# Antibody contacts on a YcxB family protein

This site on a YcxB family protein from the Bacillus subtilis group mixes aromatic and aliphatic side chains with glutamates and backbone polar groups. An antibody Fv must cover the greasy surface without burying polar atoms that have no partner.

Target sequence: MQIVYRKNERLKRKRTYTINPQGIQIKFKNSDTLFQWYKVTAVTEYKRLILMKTSSSQMILIPKRFFTFENELHSFRELVTTYGQAKKLKLQS

Starting Fv: VH: QVQLQESGGGLVQPRGSLKLSCAASGFTFSDDIMNWVRQAPGKGLEWVARILSKNNDYATYYADSVRDRFTISRDDSQSMLYLQMNNLKTEDTGIYYCVRLDPKTFPEYWGQGTTLTVSS VL: DIQLTQSPSSLAVSAGEKVTMNCKSSQNLSLFQFGINLLAWYRQKPGQSPKLLIYWGSTRASGVPDRFTGSGSGTDFTLTISSVQAEDLAVYYCKQMSLVGTFGGGTKLEIK

Computed backbone of the complex, before any changes:
């Protein structure tokens, strides 16, 4: 799955995040970088989105609307807890 | 290269206790997720317990069949994995495998197993 | 608790034939938006420890021959061996890739 957004209006730059079994792929300008799951160091869960941080301080926002089927969000929490470095999910409201 | 050697199996009576050990070499033990998996004679595989790395505060997880009777633990300085088994039952009889999961590359390495027999 | 049901419980085929075996989960194991399947396949040859064949539903582990293919999503998963060889005589297990790692009951493959 790809998450695409622009950095700001003046530059109209496009950054693409692809989440796959191997980790988080980030495409930006001339770079294409894979952050394997073990590099995820923090996961914060907000009301409508999940914020992930990596060991290189990259921040990835995942809208919760992407978890549409039963138990998907739970399975995602287990994935990042098992294979990442995040100690626990933090719920913020 | 990667080696996992289980030890400590044997014959134990019901309600007895036994501690299994697994010595690891050939890799950076402290980064890995460690598991115990067992197999009763002539039966399928049953996952028993998991312990995460230091980065996940050594969080532990157990199968319902062994919860409150078994305790998984590790000593990263000695590259050792342990399974303390208390109040043993005949259904705990089987081969116990030490299993390493490398979260970076996902190879799993299995030891040769150690045999536990719980019999009166 | 997630239960994994494997079928058939056993089968026998001739070398060179195609084999398909199934694993059904009591709960969804997929992150559909991400294309992630939390299921693994293992092979246990007689007298040996199990060996990981497939993880993430369809990714072959290092050193696993191309004849082994994992597929499926949701609650239904399949291991296919495209041209069975004598060395493939084994019991095959599926396993969920969660914090609680449940195994299926196994499928025994015999070579005629």
């Amino acid at each position: 799955m790809q998450i695409v957004y622009r950095k700001n209006e003046r530059l109209k730059r496009k950054r693409t995040y692809t989440i796959n079994p191997q980790g988080i792929q980030i495409k930006f300008k001339n770079s294409d970088t894979l952050f394997q799951w073990y590099k995820v160091t923090a996961v914060t869960e907000y009301k409508r989105l999940i914020l992930m941080k990596t060991s290189s301080s990259q921040m990835i926002l995942i809208p919760k609307r992407f978890f549409t089927f039963e138990n998907e969000l739970h399975s995602f929490r287990e994935l990042v807890t098992t294979y990442g470095q995040a100690k626990k999910l933090k719920l913020q409201s | 290269q990667v080696q996992l050697q289980e030890s400590g199996g044997g014959l134990v009576q019901p309600r007895g206790s036994l501690k299994l050990s697994c010595a690891a070499s050939g890799f950076t033990f402290s980064d890995d997720i460690m598991n115990w998996v067992r197999q009763a004679p002539g039966k399928g595989l049953e996952w028993v317990a998991r312990i995460l790395s230091k980065n996940n505060d050594y969080a532990t997880y157990y199968a319902d069949s062994v919860r409150d009777r078994f305790t998984i633990s590790r000593d990263d300085s000695q590259s050792m994995l342990y399974l303390q088994m208390n109040n043993l039952k005949t259904e705990d009889t089987g081969i116990y495998y030490c299993v390493r999961l490398d979260p970076k590359t996902f190879p799993e390495y299995w030891g040769q197993g150690t045999t536990l027999t719980v019999s009166s | 608790d997630i239960q994994l049901t494997q079928s058939p419980s056993s089968l026998a085929v001739s070398a060179g034939e195609k084999v398909t075996m199934n694993c059904k989960s009591s709960q969804n194991l997929s992150l559909f938006q991400f294309g992630i399947n939390l299921l693994a396949w293992y092979r246990q040859k007689p007298g040996q420890s199990p060996k990981l064949l497939i993880y993430w539903g369809s990714t072959r582990a290092s050193g696993v021959p191309d004849r082994f293919t994992g597929s499926g999503s949701g609650t239904d998963f399949t291991l296919t061996i495209s041209s069975v060889q004598a060395e493939d005589l084994a019991v095959y297990y599926c396993k969920q890739m969660s914090l609680v790692g449940t195994f299926g009951g196994g499928t025994k493959l015999e070579i005629k």

All structures and outcomes here are computed rather than measured. Numbering is sequential along each chain. Antibody residues are marked heavy or light, and unmarked residues belong to the target.

## 1. Heavy I33->E, heavy L101->F, light F34->W

Heavy I33 rests on T82, heavy L101 on Y83, and light F34 among M1, I19, F67 and F76. Under these mutations, the interface is predicted to become much weaker. No reliable pose emerges. Larger rings or a buried carboxylate may disrupt the packing, and the start remains the running best.

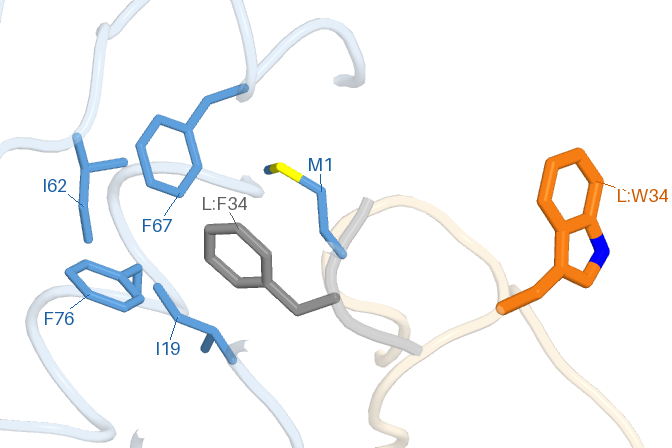
Light F34->W overlaid on the earlier pose, with the old side chain gray, the new orange, and target M1, I19, F67 and F76 blue. These views use one predicted model apiece and draw its polar contacts as dashes; the text follows the consensus of the predictions, so the two can differ.

## 2. Heavy F106->Q, light G35->S

Heavy F106 lies against Y83, while light G35 grazes P21. The mutant's predicted classification is affinity-enhancing, and both mutations carry forward.

Heavy Q106 keeps the Y83 contact and hydrogen-bonds to the P21 backbone. Light S35 touches M1 and bonds to its backbone. Heavy P103 also gains Y83, while light F32 trades F69 for M1. The new polar side chains plausibly anchor their loops, though neither can be credited alone.

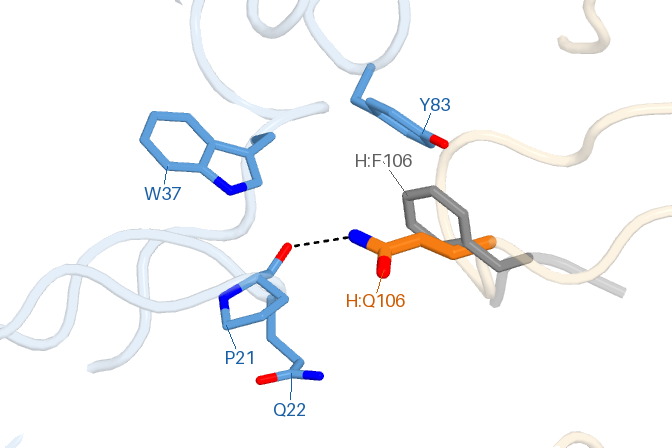
Heavy F106->Q beside target P21, Q22, W37 and Y83.

## 3. Heavy K104->S, light L31->R

Heavy K104 leans on Y38, and light L31 contacts E72, S75, F76 and L79. This mutant is expected to bind far less avidly than the running best. Its placement is uncertain. Serine may be too short for Y38, and arginine may bury charge against F76 and L79.

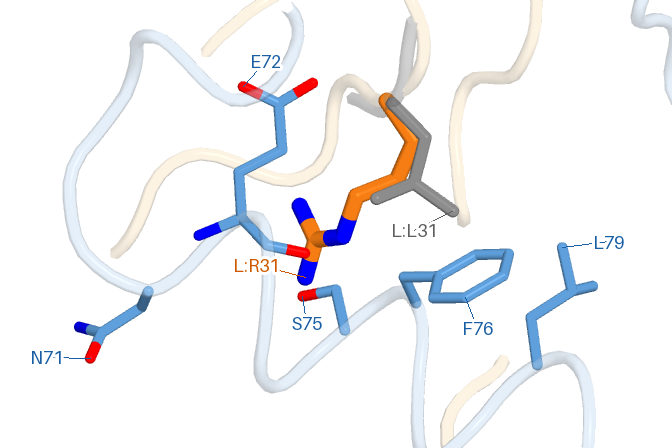
Light L31->R overlaid on the earlier pose near target E72, F76 and L79.

## 4. Heavy Q106->F, light L38->A

Heavy Q106 links the P21 backbone and Y83, while light L38 skims S75. With these mutations, the modelled interface becomes much weaker and has no dependable pose. Phenylalanine forfeits a hydrogen bond, but the start accommodates it, so shortening light L38 may also cost loop support.

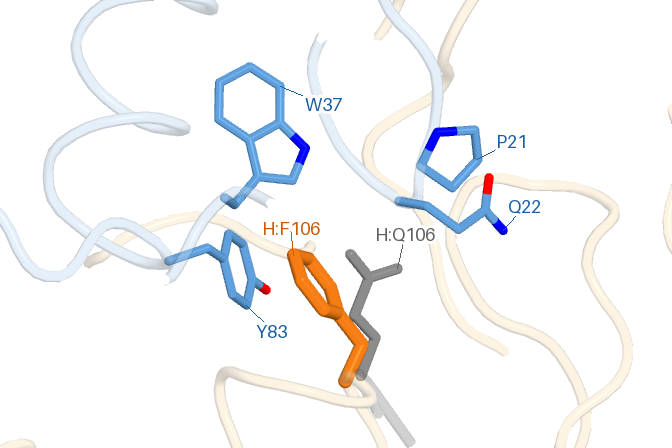
Heavy Q106->F beside target P21 and Y83.

## 5. Heavy L101->N, light S35->F

Heavy L101 meets Y83, and light S35 bonds to the M1 backbone. Prediction classes the mutant as strongly affinity-reducing, with its contacts unresolved. Asparagine probably suits the aromatic face less well, while phenylalanine replaces a small hydrogen-bonding group with bulk.

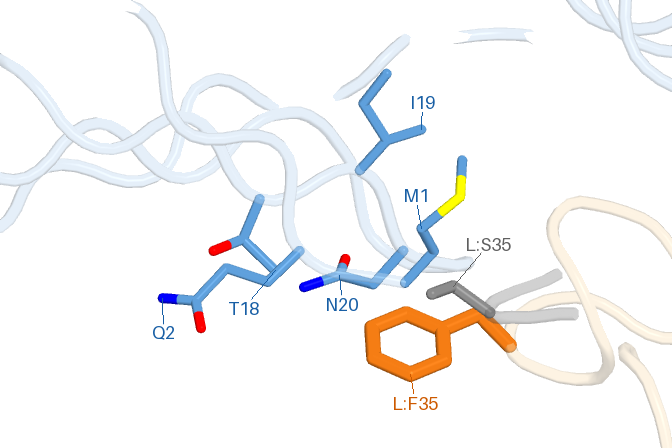
Light S35->F beside target M1, Q2 and I19.

## 6. Heavy N55->Q, heavy K104->L

Heavy N55 touches Q85, and heavy K104 touches Y38. The expectation is far less avid binding than with the running best. No convincing pose shows why, although branched leucine may not lie along a ring as lysine can.

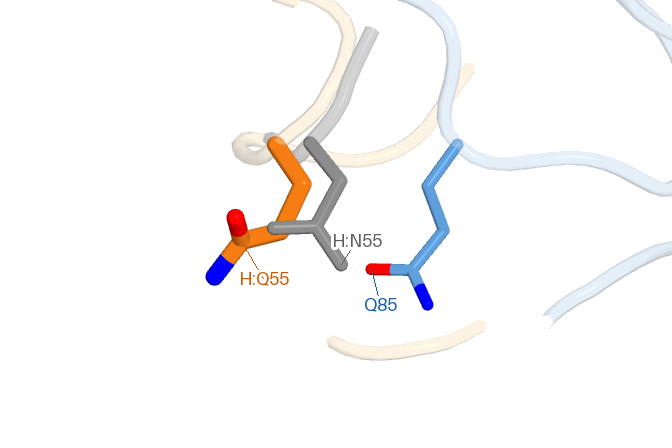
Heavy N55->Q overlaid on the earlier pose near target Q85.

## 7. Heavy L101->V, light F34->L, light S98->T

In the running best, heavy L101 contacts Y83, light F34 contacts F69, and light S98 just reaches E78. Under these mutations, the predicted interface becomes weaker.

Light T98 settles against E78, and contacts appear elsewhere with W37, S75 and T82. However, heavy V101 only brushes Y83, and light L34 has no consistent partner. The lost packing against aromatic rings seems to outweigh the gains.

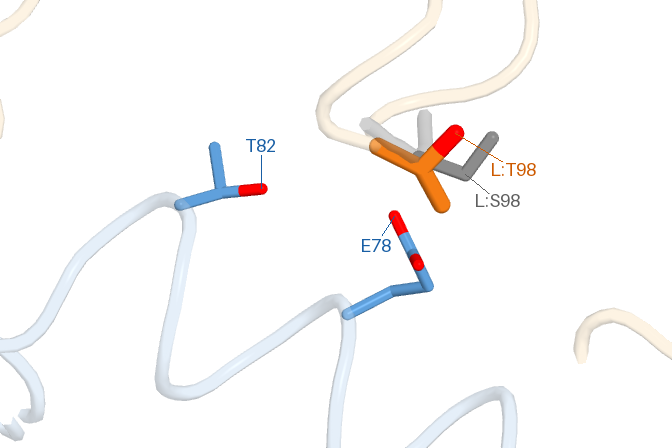
Light S98->T beside target E78 and T82.

## 8. Light L31->Y, light F32->K

Light L31 sits against E72, S75, F76 and L79. Light F32 bonds to E72 through its backbone and nestles among M1, I19, I62, F67 and F76, largely the patch that light F34 occupies at the start. The computed classification is strongly affinity-reducing. No pose is trustworthy, but lysine likely suits that greasy patch poorly, and tyrosine may crowd it.

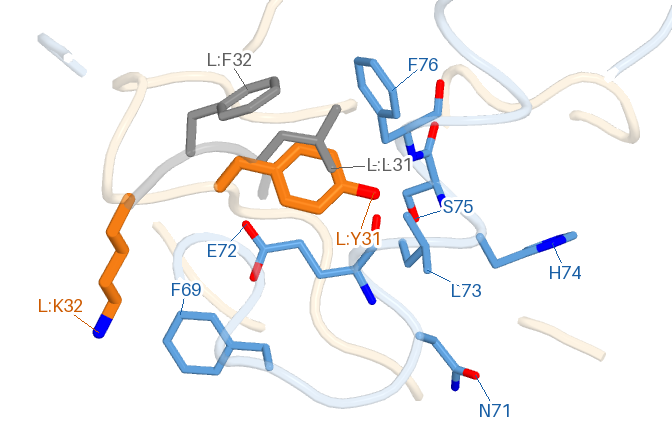
Light F32->K and light L31->Y overlaid on the earlier pose near target F69, E72 and F76.

## 9. Heavy R50->Y, light S30->L, light F34->M

Heavy R50 grazes T82, light S30 grazes E72, and light F34 rests on F69. This binder is predicted to bind far less avidly than the running best. Its docking is unsettled. Losing the ring against F69 may matter, as may altered loop shapes.

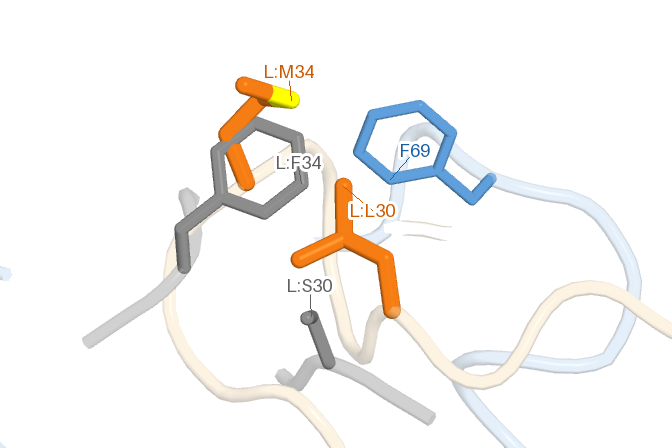
Light F34->M and light S30->L overlaid on the earlier pose near target F69.

## 10. Heavy K104->F, light N28->S, light L31->S

Heavy K104 contacts Y38, light N28 contacts F69, and light L31 spans E72, S75, F76 and L79. With these mutations, the computed interface becomes much weaker and lacks a clear arrangement. One plausible cause is that serine cannot replace leucine's nonpolar surface.

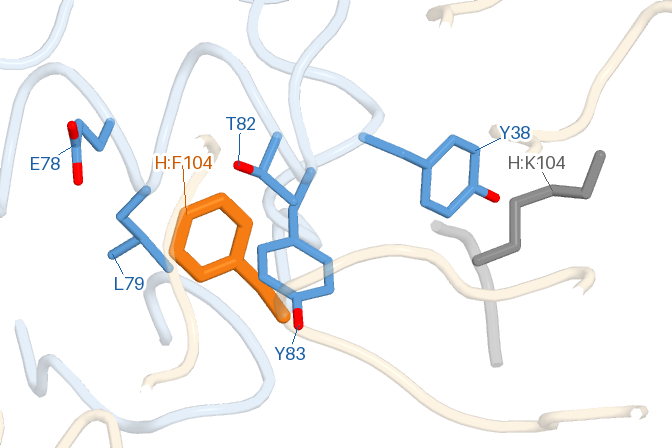
Heavy K104->F overlaid on the earlier pose near target Y38 and Y83.

## 11. Light S30->A, light I36->V

Light S30 lightly touches E72, and light I36 lies on N20 and P21. The mutant is predicted to be strongly affinity-reducing and cannot be placed reliably. The contacts do not explain so large an effect from such small trims.

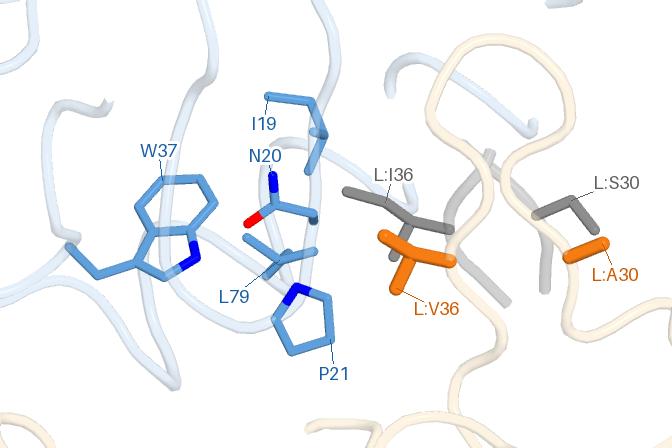
Light I36->V and light S30->A with target N20, P21 and W37.

## 12. Heavy Q106->F, light S30->T, light F34->T

Heavy Q106 engages P21 and Y83, light S30 skims E72, and light F34 meets F69. Binding is expected to be far less avid than for the running best. The geometry is uncertain, but giving up both a hydrogen bond and an aromatic contact could explain the decline.

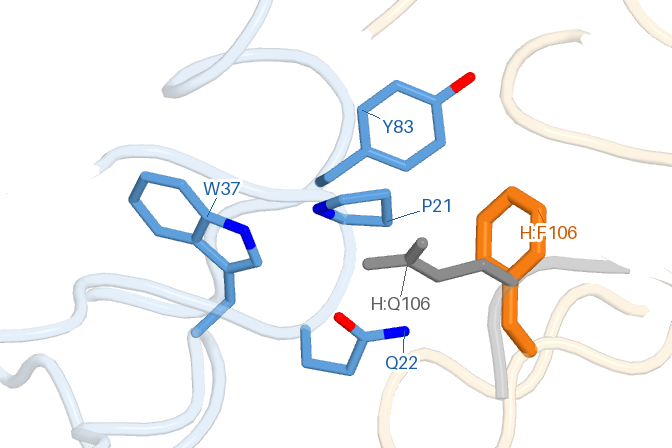
Heavy Q106->F with target P21, Q22, W37 and Y83.

## 13. Heavy R50->Q, light I36->Y, light L38->F

Heavy R50 and light L38 make glancing contact with T82 and S75 respectively, while light I36 covers N20 and P21. Under these mutations, the interface is predicted to become much weaker. No credible pose results. Tyrosine may be too large beside P21, though the three effects cannot be separated.

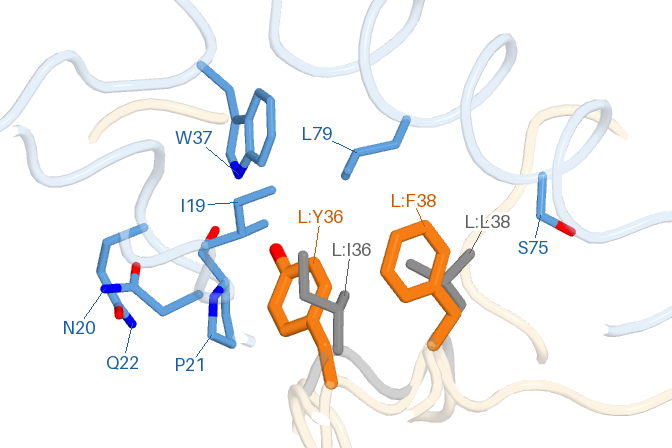
Light I36->Y and light L38->F overlaid on the earlier pose near target N20, P21, S75 and L79.

## 14. Heavy L52->E, heavy N55->I

Heavy L52 brushes T81, and heavy N55 rests on Q85. The modelled classification is affinity-reducing.

Heavy E52 forms a salt bridge with K87, heavy I55 keeps Q85, and hydrogen bonds appear elsewhere to T82 and S75. Yet heavy I33 loses T82, light N28 loses F69, and light L99 loses E78. The polar gains, which must compete with water, may not repay the lost packing.

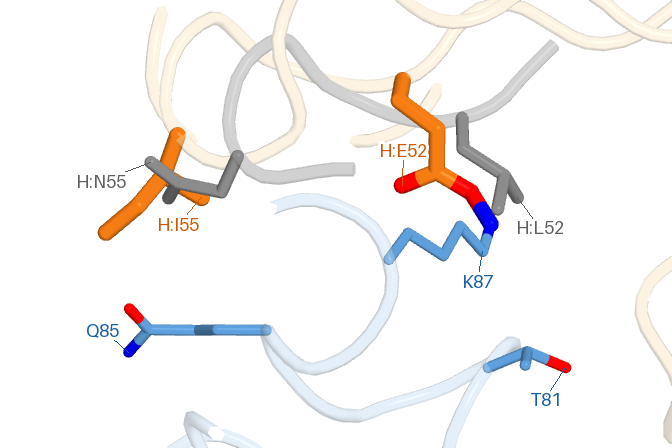
Heavy N55->I and heavy L52->E beside target T81, Q85 and K87.

## 15. Heavy N56->K, light L38->F, light S98->L

All three make only marginal contact: heavy N56 with T81, G84, A86 and K87, light L38 with S75, and light S98 with E78. This mutant is expected to bind more avidly than the running best, and its mutations are kept.

Heavy K56 hydrogen-bonds to the T81 and G84 backbones. Light F38 covers S75 and L79, and light L98 covers S75 and E78. Light L31 exchanges S75 for F67, and light F32 loses its bond to E72. Lysine plausibly suits the free carbonyls at a helix end, while the larger hydrophobic residues may fill gaps along that helix. Their separate contributions are unknown.

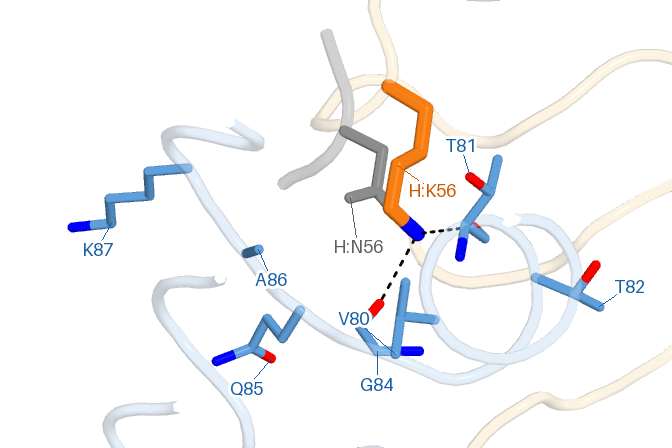
Heavy N56->K beside target T81, G84, A86 and K87.

## What this target wants

The overall best combines mutants 2 and 15. It is predicted to bind far better than the start, with moderate confidence in its interface.

Final Fv: VH: QVQLQESGGGLVQPRGSLKLSCAASGFTFSDDIMNWVRQAPGKGLEWVARILSKNKDYATYYADSVRDRFTISRDDSQSMLYLQMNNLKTEDTGIYYCVRLDPKTQPEYWGQGTTLTVSS VL: DIQLTQSPSSLAVSAGEKVTMNCKSSQNLSLFQFSINFLAWYRQKPGQSPKLLIYWGSTRASGVPDRFTGSGSGTDFTLTISSVQAEDLAVYYCKQMLLVGTFGGGTKLEIK

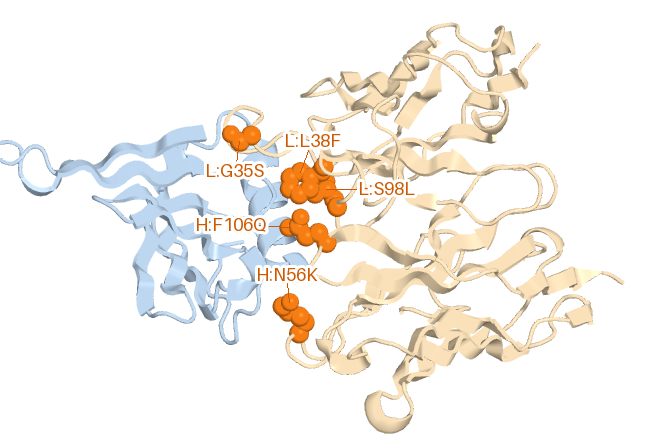
The final complex, with the target pale blue, the binder pale orange, and side chains that differ from the start as orange spheres.

The predictions favor a hydrophobic centre, with light L31 and light F32 against F67 and F76, and light I36 against P21 and W37. Light F38, light W56 and light L98 add nonpolar bulk along the helix from S75 to Y83. Heavy I33 and heavy L101 supply aliphatic cover for T82 and Y83, and the long chain of heavy K104 lies on Y38.

Around this packing, they favor side chains that hydrogen-bond to the target's backbone: heavy Q106 at P21, light S35 at M1, and heavy K56 at T81 and G84.

They disfavor charge at light positions 31 and 32, and replacement of light F34, light I36, heavy L101, heavy K104 or even the lightly engaged light S30. Because every mutant combines mutations, these preferences are inferences about individual positions.